# Editing an antibody Fv against survivin

Survivin, here from an ecdysozoan, is a small protein best known for its role in cell division.

Target sequence: MSDMRARIKEALEEFDMHFFNDRLETFKDWPFQENCECTPEKLAAAGFVYCGTENEPDLVKCYVCLKELDGWEPEDDPWKEHVGHSGACPFLKYENIMGITLKEFCELEKARMMNHCMKGIKHSKAEWSEKRDEIQEKIFGKQKQ

The site centres on a helix carrying Lys80, Glu81, Val83, Gly84 and His85, flanked by the stretches from Leu69 to Glu73 and from Ser86 to Glu95.

Starting antibody: VH: QVQLKESGPGLVAPSQSLSITCTVSGFSHDFYLDNWVRQPPGKGLEWLGMIYNDGTIDYNSALKSRLSISKDNSKSQVFLKMNSLHTDDTARYYCARSEGRYMEYWGQGTTLTVSS VL: DIQMTQSPASLSASVGETVTITCRASGNINKYLAWYQQKQGKSPQLLVYYASELADGVPSRFSGSGSGTQYSLKINSLQPEDFGSYYCQHDKNTPLTFGGGTKLEIK

The predicted pose of the binder on its target:
């Protein structure tokens, strides 16, 4: 339950990423600025936001499908990479939010919120599995002794 | 449920051409990638090429001069054509569809034998 | 072009054992790697994508791991239905390439 609140809070904080200019502004520290196809403008247009760190300086994430991509090369086209690694993402259907209907926007936002929820469910399952393995090891270890 | 079915000639003489049709049913998503993969008898998998949702095509570079991939979205069909067949083109040919470059749904495959 | 080297080429194991299959890429593939299972006479089936994500319906006894150029598929507590051939495949960019395969046989 507390993990679900954290997932919902994250999703609400990222709502502004529906807007191209807000996505573009995340790319201040993007390593490829010139002589490349993977420009901040193209990355933002393809639905990505910058998530880089010192350890992963070219990490991006789609704000809808939450797919993370790195290992960028100057000739990579952001749209083609989004399709190639997460072709099911509904952002690829509604690339220009200013040109879609309210119903279409609601469908996109529903998908975004669902993806945040499913990510939280997957995380909770991993924690339960880890706890189960921990208990089994304690039991199995006692039997060995 | 999602089904892919390849249909092709089965037996072909050397130097002739191969045409295989992949018919897809039960797939409801608008975005996808289609791949062609072959497997010679008793051997591993070899990627032949891929067609993106927008019609862009990437080919296996070693086979590019002999390959042609196309699709007909209205019939839910993807096509593979290979020219100038050799006996070492004998293999089981698969189509595969996915929402990424990994291959989620596979057809049953169709066997091509190239023999004189 | 990125080449995949898979090992071992064949492996014998008993039901209940844990096995690990490895793949090495000739260049960094940034976790853009999938694993497939192919049972005798059948089509390949996706097990893992993005190095560690289980495909729908795949039992949790399967797990993938790795980064950079080194990747592994681990199968805990082997079941009779797990015997067959396994392939890795990178999907960083085209051309897509497969590993040479690992034939997992019952001991």
């Amino acid at each position: 339950m507390s993990d679900m609140r954290a997932r919902i809070k994250e999703a609400l904080e990222e709502f502004d990423m529906h807007f191209f200019n807000d996505r573009l502004e995340t790319f201040k520290d993007w390593p490829f600025q010139e002589n490349c196809e993977c420009t901040p403008e193209k990355l933002a247009a393809a639905g990505f936001v910058y998530c880089g760190t010192e350890n992963e300086p070219d990490l991006v994430k789609c704000y809808v499908c939450l797919k993370e991509l790195d290992g960028w090369e100057p000739e990579d086209d952001p749209w083609k990479e989004h399709v190639g690694h997460s072709g099911a993402c509904p952002f690829l259907k509604y690339e220009n939010i200013m040109g879609i209907t309210l119903k279409e926007f609601c469908e996109l936002e529903k998908a975004r919120m669902m993806n945040h929820c499913m990510k939280g469910i997957k995380h909770s399952k991993a924690e339960w599995s880890e706890k189960r393995d921990e208990i089994q090891e304690k039991i199995f270890g006692k039997q060995k002794q | 449920q999602v089904q892919l079915k390849e249909s092709g000639p089965g037996l072909v003489a050397p130097s002739q051409s191969l045409s295989i049709t992949c018919t897809v049913s039960g797939f409801s998503h608008d975005f996808y990638l289609d791949n062609w993969v072959r497997q010679p008898p008793g051997k591993g998998l070899e990627w032949l090429g891929m067609i993106y949702n927008d019609g862009t095509i990437d080919y296996n570079s070693a086979l590019k001069s002999r390959l042609s991939i196309s699709k007909d979205n209205s019939k839910s069909q993807v096509f593979l054509k290979m020219n100038s067949l050799h006996t070492d083109d004998t293999a089981r040919y698969y189509c595969a569809r996915s929402e990424g470059r990994y291959m989620e749904y596979w057809g049953q495959g169709t066997t091509l034998t190239v023999s004189s | 072009d990125i080449q995949m080297t898979q090992s071992p080429a064949s492996l014998s194991a008993s039901v209940g054992e844990t096995v690990t299959i490895t793949c090495r890429a000739s260049g960094n593939i940034n976790k853009y790697l999938a694993w497939y299972q192919q049972k005798q006479g059948k089509s390949p089936q996706l097990l893992v994508y993005y190095a560690s994500e289980l495909a729908d319906g795949v039992p949790s006894r399967f797990s993938g791991s790795g980064s950079g150029t080194q990747y592994s598929l681990k199968i805990n507590s082997l079941q009779p239905e797990d015997f067959g051939s396994y392939y890795c495949q990178h999907d960083k960019n085209t051309p897509l390439t497969f590993g040479g395969g690992t034939k997992l046989e019952i001991k």

Numbering is sequential along each chain. Antibody residues are marked VH or VL, and all others are survivin's. Every structure and outcome here comes from computational prediction, not measurement. Each variant is compared with the parent sequence, the best design so far, and only improvements are carried forward.

## VL K92L

Problem: VL Lys92, in CDR-L3, hydrogen-bonds to the Gly71 backbone. Is predicted binding better, worse or the same with leucine?

Solution: Far worse. The antibody can no longer be placed reliably on survivin. Leucine's side chain cannot donate a hydrogen bond, so an anchor is probably lost.

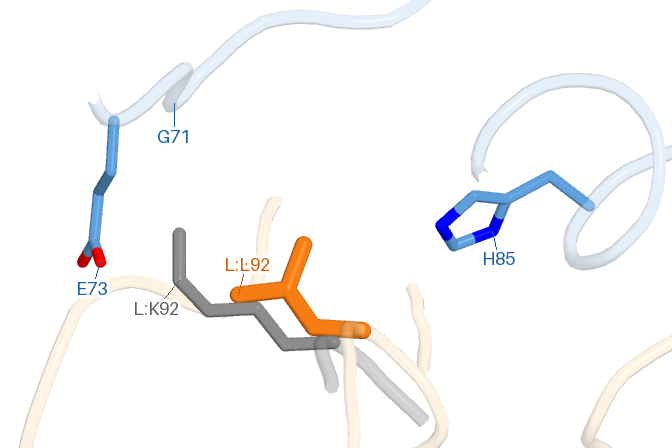
VL K92L near Gly71, Glu73 and His85, with the old side chain gray, the new one orange and survivin's residues blue. Throughout, dashed lines are the polar contacts of just the one model drawn; the discussion ignores those that don't recur across predictions.

## VH D30S

Problem: VH Asp30, in CDR-H1, forms a salt bridge with Lys93. Does serine enhance predicted affinity?

Solution: No, it is comparable. Serine only grazes Lys93, which suggests the bridge is dispensable.

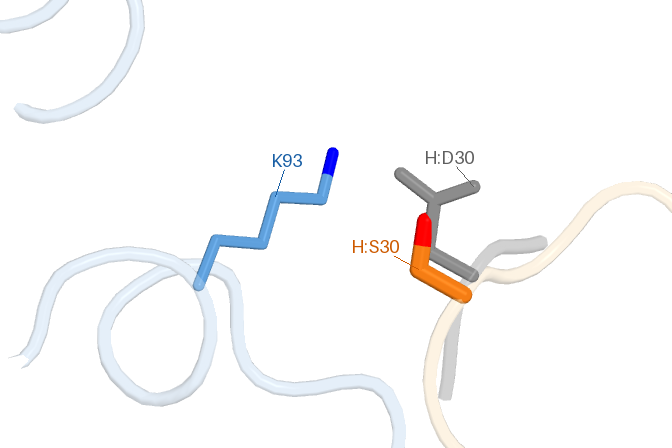
VH D30S beside Lys93.

## VH G55R

Problem: VH Gly55, in CDR-H2, has no consistent contact with survivin. With arginine, is modelled binding stronger or weaker?

Solution: Stronger, and the edit joins the parent sequence. Arginine finds no steady partner in this model either, and VH Phe31 stops touching Leu92, so the contacts do not explain the gain.

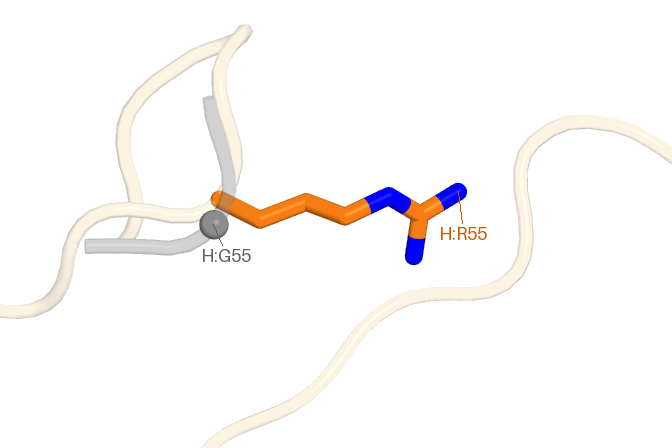
VH G55R, with no survivin residue close enough to draw.

## VH D58H

Problem: VH Asp58, in CDR-H2, pairs with the positive charge of Lys80. Is the binder improved by histidine here?

Solution: It appears not; predicted binding worsens. Histidine makes no lasting contact. VH Asp54 and VH Thr56 take up Lys80, and VH Phe31 regains Leu92, but these apparently cannot replace the original salt bridge.

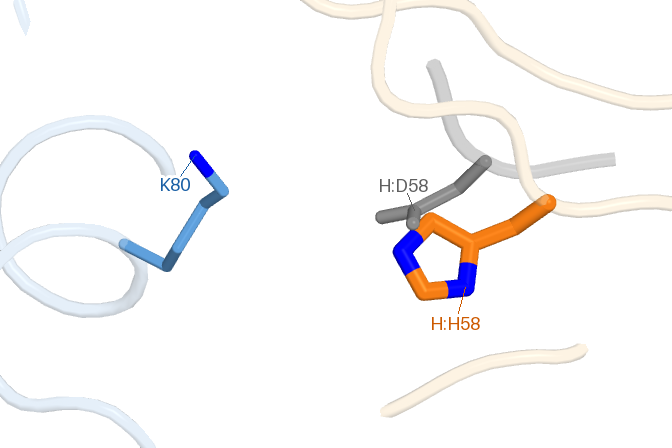
VH D58H beside Lys80.

## VH F31H/Y52R

Problem: VH Phe31, in CDR-H1, rests against Lys93, and VH Tyr52, in CDR-H2, against Lys80 and Val83. What is the computed binding outcome of histidine and arginine in their places?

Solution: A large reduction, with no dependable pose. Arginine near Lys80 may trade aromatic packing for repulsion, but either edit could be responsible.

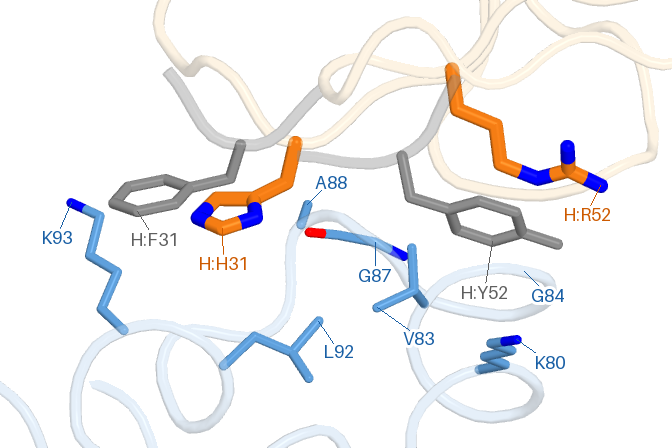
VH F31H/Y52R among Lys80, Val83, Gly84, Gly87, Ala88, Leu92 and Lys93.

## VH R101F/VL Y50F

Problem: VH Arg101, in CDR-H3, forms a salt bridge with Glu81, hydrogen-bonds to His85 and lies against Gly84, backbone bonded to backbone. VL Tyr50, in CDR-L2, brushes Lys67. Phenylalanine at both: keep or toss?

Solution: Toss; predicted binding worsens. VH Phe101 holds Gly84 and leans on His85, while VL Phe50 still brushes Lys67. Losing arginine's polar bonds plausibly outweighs the contacts gained elsewhere, though neither edit is isolated.

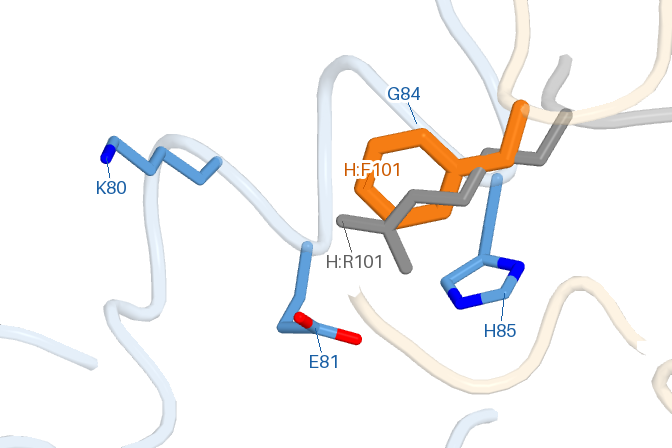
VH R101F with Lys80, Glu81, Gly84 and His85.

## VH D54E

Problem: VH Asp54, in CDR-H2, has no stable target contact in the parent sequence. Is glutamate predicted to be better, worse or the same?

Solution: Better, so it is carried forward. Glutamate also lacks a steady partner, but VH Tyr52 leaves Lys80 to press against Gly87 and hydrogen-bond to its backbone. The benefit may be indirect, through a resettled loop.

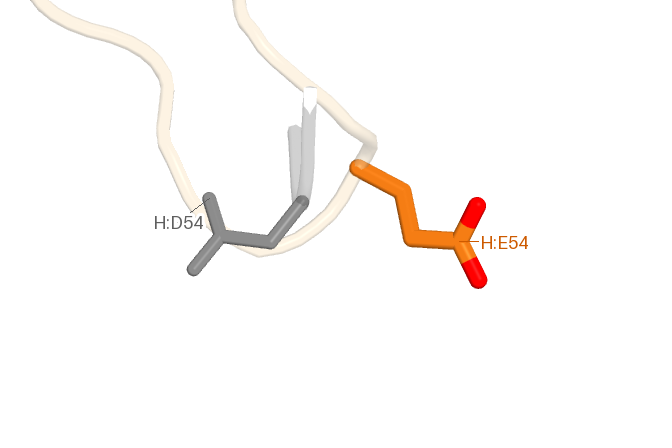
VH D54E, with no survivin residue near enough to show.

## VL Y32I

Problem: VL Tyr32, in CDR-L1, sits against Leu69 and His85 and hydrogen-bonds to the Asp70 backbone. Does isoleucine enhance expected affinity?

Solution: No, it is greatly diminished. Isoleucine reaches only His85, while VH Leu33 loses Gly84 and VL Asn30 loses Gly71. A shorter, branched side chain probably cannot cover the surface that the ring spans.

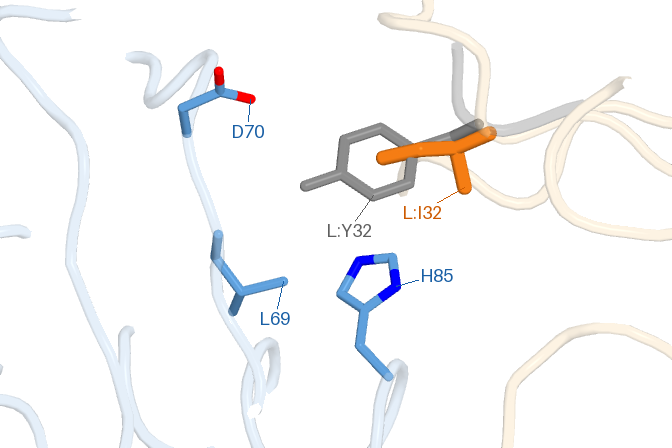
VL Y32I with Leu69, Asp70 and His85.

## VL D91T

Problem: VL Asp91, in CDR-L3, lightly touches His85. Does threonine make modelled binding stronger or weaker?

Solution: Weaker. Threonine touches His85 just as lightly, leaving the loss unexplained by target contacts.

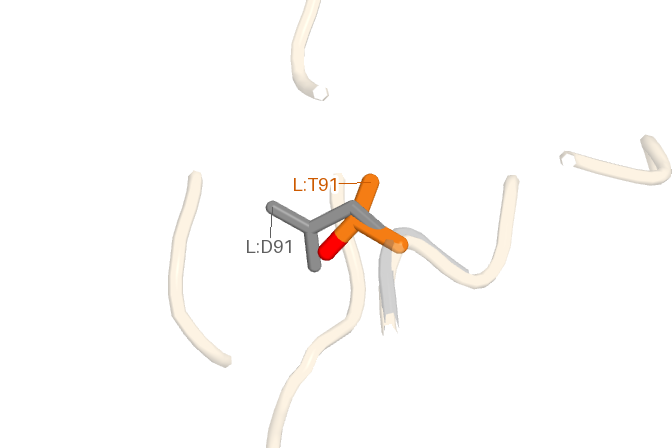
VL D91T, with no survivin residue within drawing range.

## VH G100L/VL Y32R

Problem: VH Gly100, in CDR-H3, skims Gly84 and His85, while VL Tyr32 engages Leu69, Asp70 and His85. Do leucine and arginine, respectively, improve the binder?

Solution: It appears not; predicted binding worsens sharply, and no convincing complex forms. Crowding at the helix, loss of the aromatic ring, or both could be the cause.

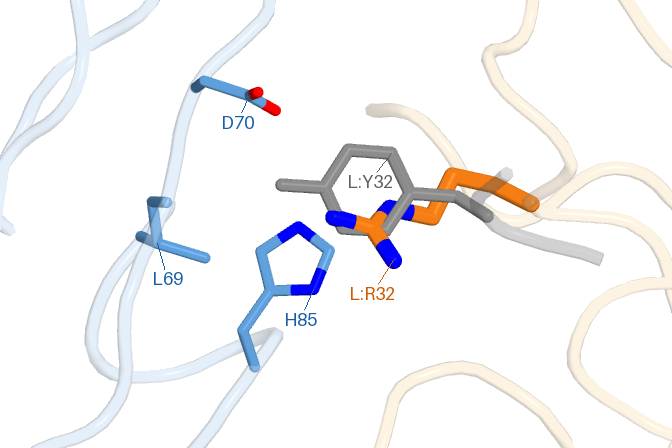
VL Y32R with Leu69, Asp70 and His85.

## VH R101K

Problem: VH Arg101 holds Glu81, Gly84 and His85, and now also hydrogen-bonds to the Lys80 backbone. What is the predicted binding outcome of lysine?

Solution: A large reduction. Lysine keeps the Glu81 salt bridge and the Gly84 contacts, but loses the Lys80 bond and merely rests against His85. Charge alone seems insufficient: both replacements tried here lack arginine's flat guanidinium group, which donates hydrogen bonds in several directions.

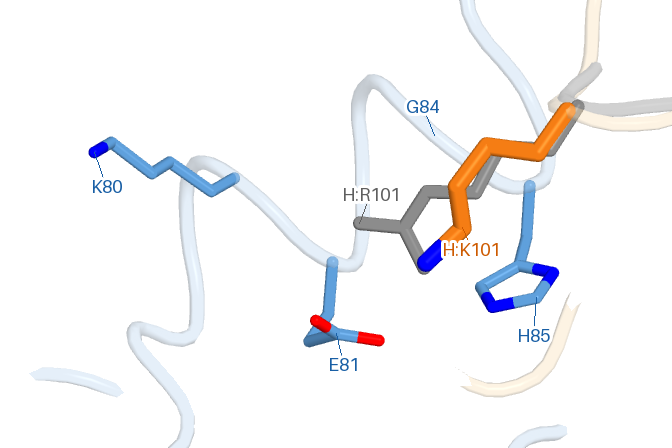
VH R101K with Lys80, Glu81, Gly84 and His85.

## VL Y32W

Problem: VL Tyr32 covers Leu69 and His85 and bonds to the Asp70 backbone. Tryptophan instead: keep or toss?

Solution: Either; predicted binding is about the same, so tyrosine stays. Tryptophan covers both side chains without the Asp70 bond. Set beside the isoleucine result, this suggests that broad aromatic packing matters more than the hydroxyl.

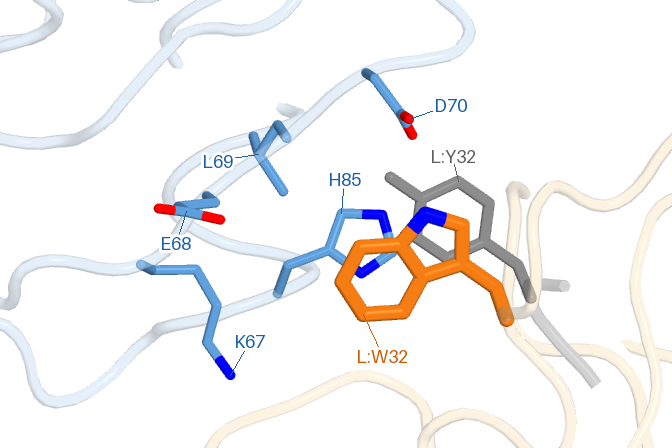
VL Y32W with Lys67, Glu68, Leu69, Asp70 and His85.

## VH F31R/T56H

Problem: VH Phe31 now lies against Ala88 and Lys93, and VH Thr56, in CDR-H2, just reaches Val83. With arginine and histidine, is computed binding better, worse or the same?

Solution: Better, and both enter the parent sequence. VH Arg31 preserves the packing and hydrogen-bonds to the Ala88 backbone, despite the like charge of nearby Lys93. VH His56 settles against Lys80 and Val83. Either edit, or both, could supply the gain.

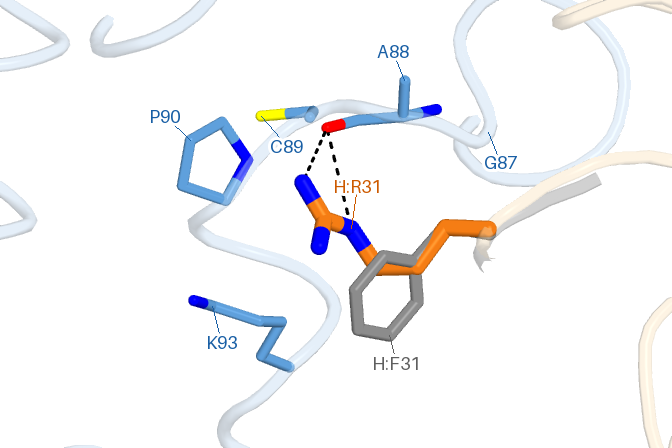
VH F31R with Gly87, Ala88, Cys89, Pro90 and Lys93.

## VL N30F

Problem: VL Asn30, in CDR-L1, rests on Gly71. Does phenylalanine enhance predicted affinity?

Solution: No, it is comparable, and asparagine remains. The ring touches Glu73 as well as Gly71, but this polar loop may offer little reward for hydrophobic bulk.

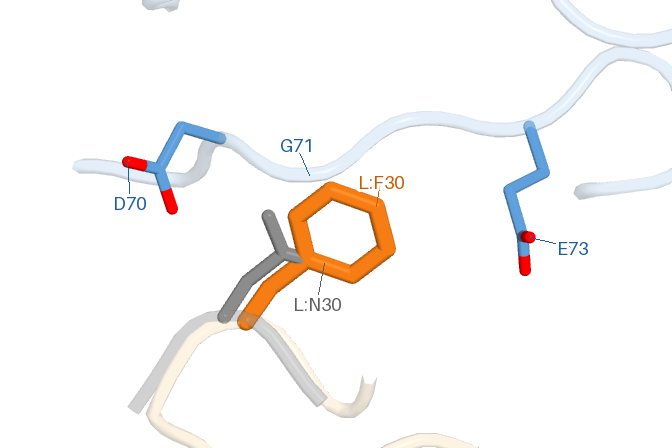
VL N30F with Asp70, Gly71 and Glu73.

## VH G100L

Problem: VH Gly100 makes glancing contact with Gly84 and His85. With leucine as the only edit, is expected binding stronger or weaker?

Solution: Much weaker, with no trustworthy pose. There may be no room for a side chain, or the loop may need glycine's flexibility. This edit could account for the earlier paired loss, so the effect of VL Y32R remains unknown.

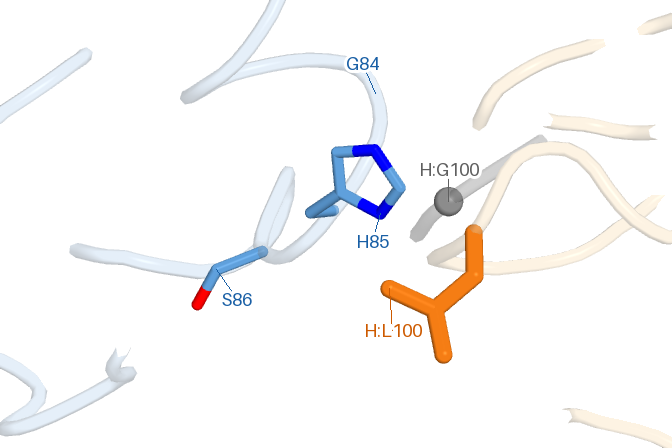
VH G100L with Gly84, His85 and Ser86.

## VH H56N

Problem: VH His56 lies against Lys80 and Val83. Is the binder improved by asparagine?

Solution: It appears not; predicted binding hardly changes, and histidine stays. Asparagine only grazes both residues, while VH Leu33 shifts from Gly84 to Val83. Histidine's packing thus seems optional, although this does not isolate the contribution of VH F31R.

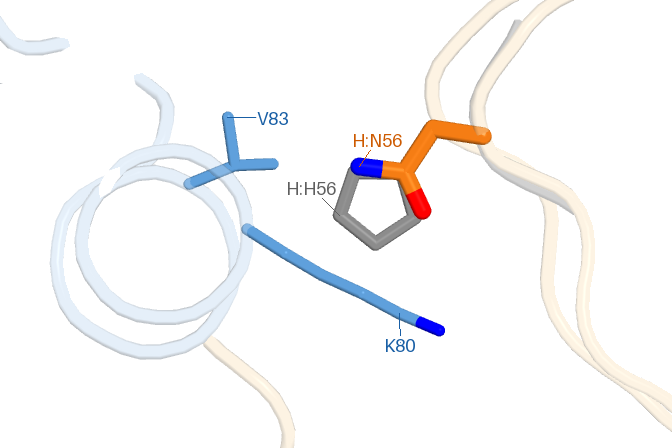
VH H56N with Lys80 and Val83.

## The final design: VH F31R/D54E/G55R/T56H

The best design carries these four VH edits and an unchanged VL. It is predicted to bind far better than the start, with a confidently modelled interface. In this complex, VH Arg55 forms a salt bridge with Glu95, as does VL Lys92 with Glu73.

Final sequence: VH: QVQLKESGPGLVAPSQSLSITCTVSGFSHDRYLDNWVRQPPGKGLEWLGMIYNERHIDYNSALKSRLSISKDNSKSQVFLKMNSLHTDDTARYYCARSEGRYMEYWGQGTTLTVSS VL: DIQMTQSPASLSASVGETVTITCRASGNINKYLAWYQQKQGKSPQLLVYYASELADGVPSRFSGSGSGTQYSLKINSLQPEDFGSYYCQHDKNTPLTFGGGTKLEIK

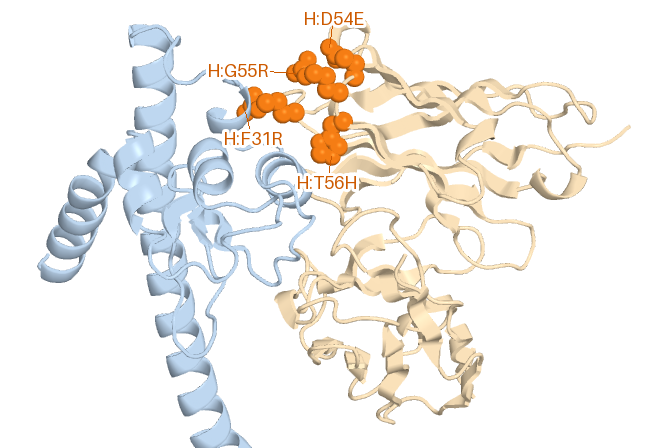
The final complex, with survivin pale blue, the antibody pale orange and the side chains that differ from the start as orange spheres.

## What survivin wants from a binder

At the central helix, the predictions favor arginine at VH 101 to engage Glu81, Gly84 and His85, glycine beside it at VH 100, and aspartate at VH 58 opposite Lys80. They also favor a large aromatic at VL 32 across Leu69 and His85, lysine at VL 92 reaching Gly71 and Glu73, and, for unclear reasons, aspartate at VL 91.

The predicted gains come from CDR-H1 and CDR-H2: glutamate at VH 54, arginine at VH 55, and arginine at VH 31 introduced with histidine at VH 56, all around a retained VH Tyr52. VH 30, VH 56 and VL 30 tolerate the alternatives tried.

The models argue against bulk at VH 100, lysine as a stand-in for VH Arg101, aliphatic residues at VL 32 or VL 92, and the combination VH F31H/Y52R.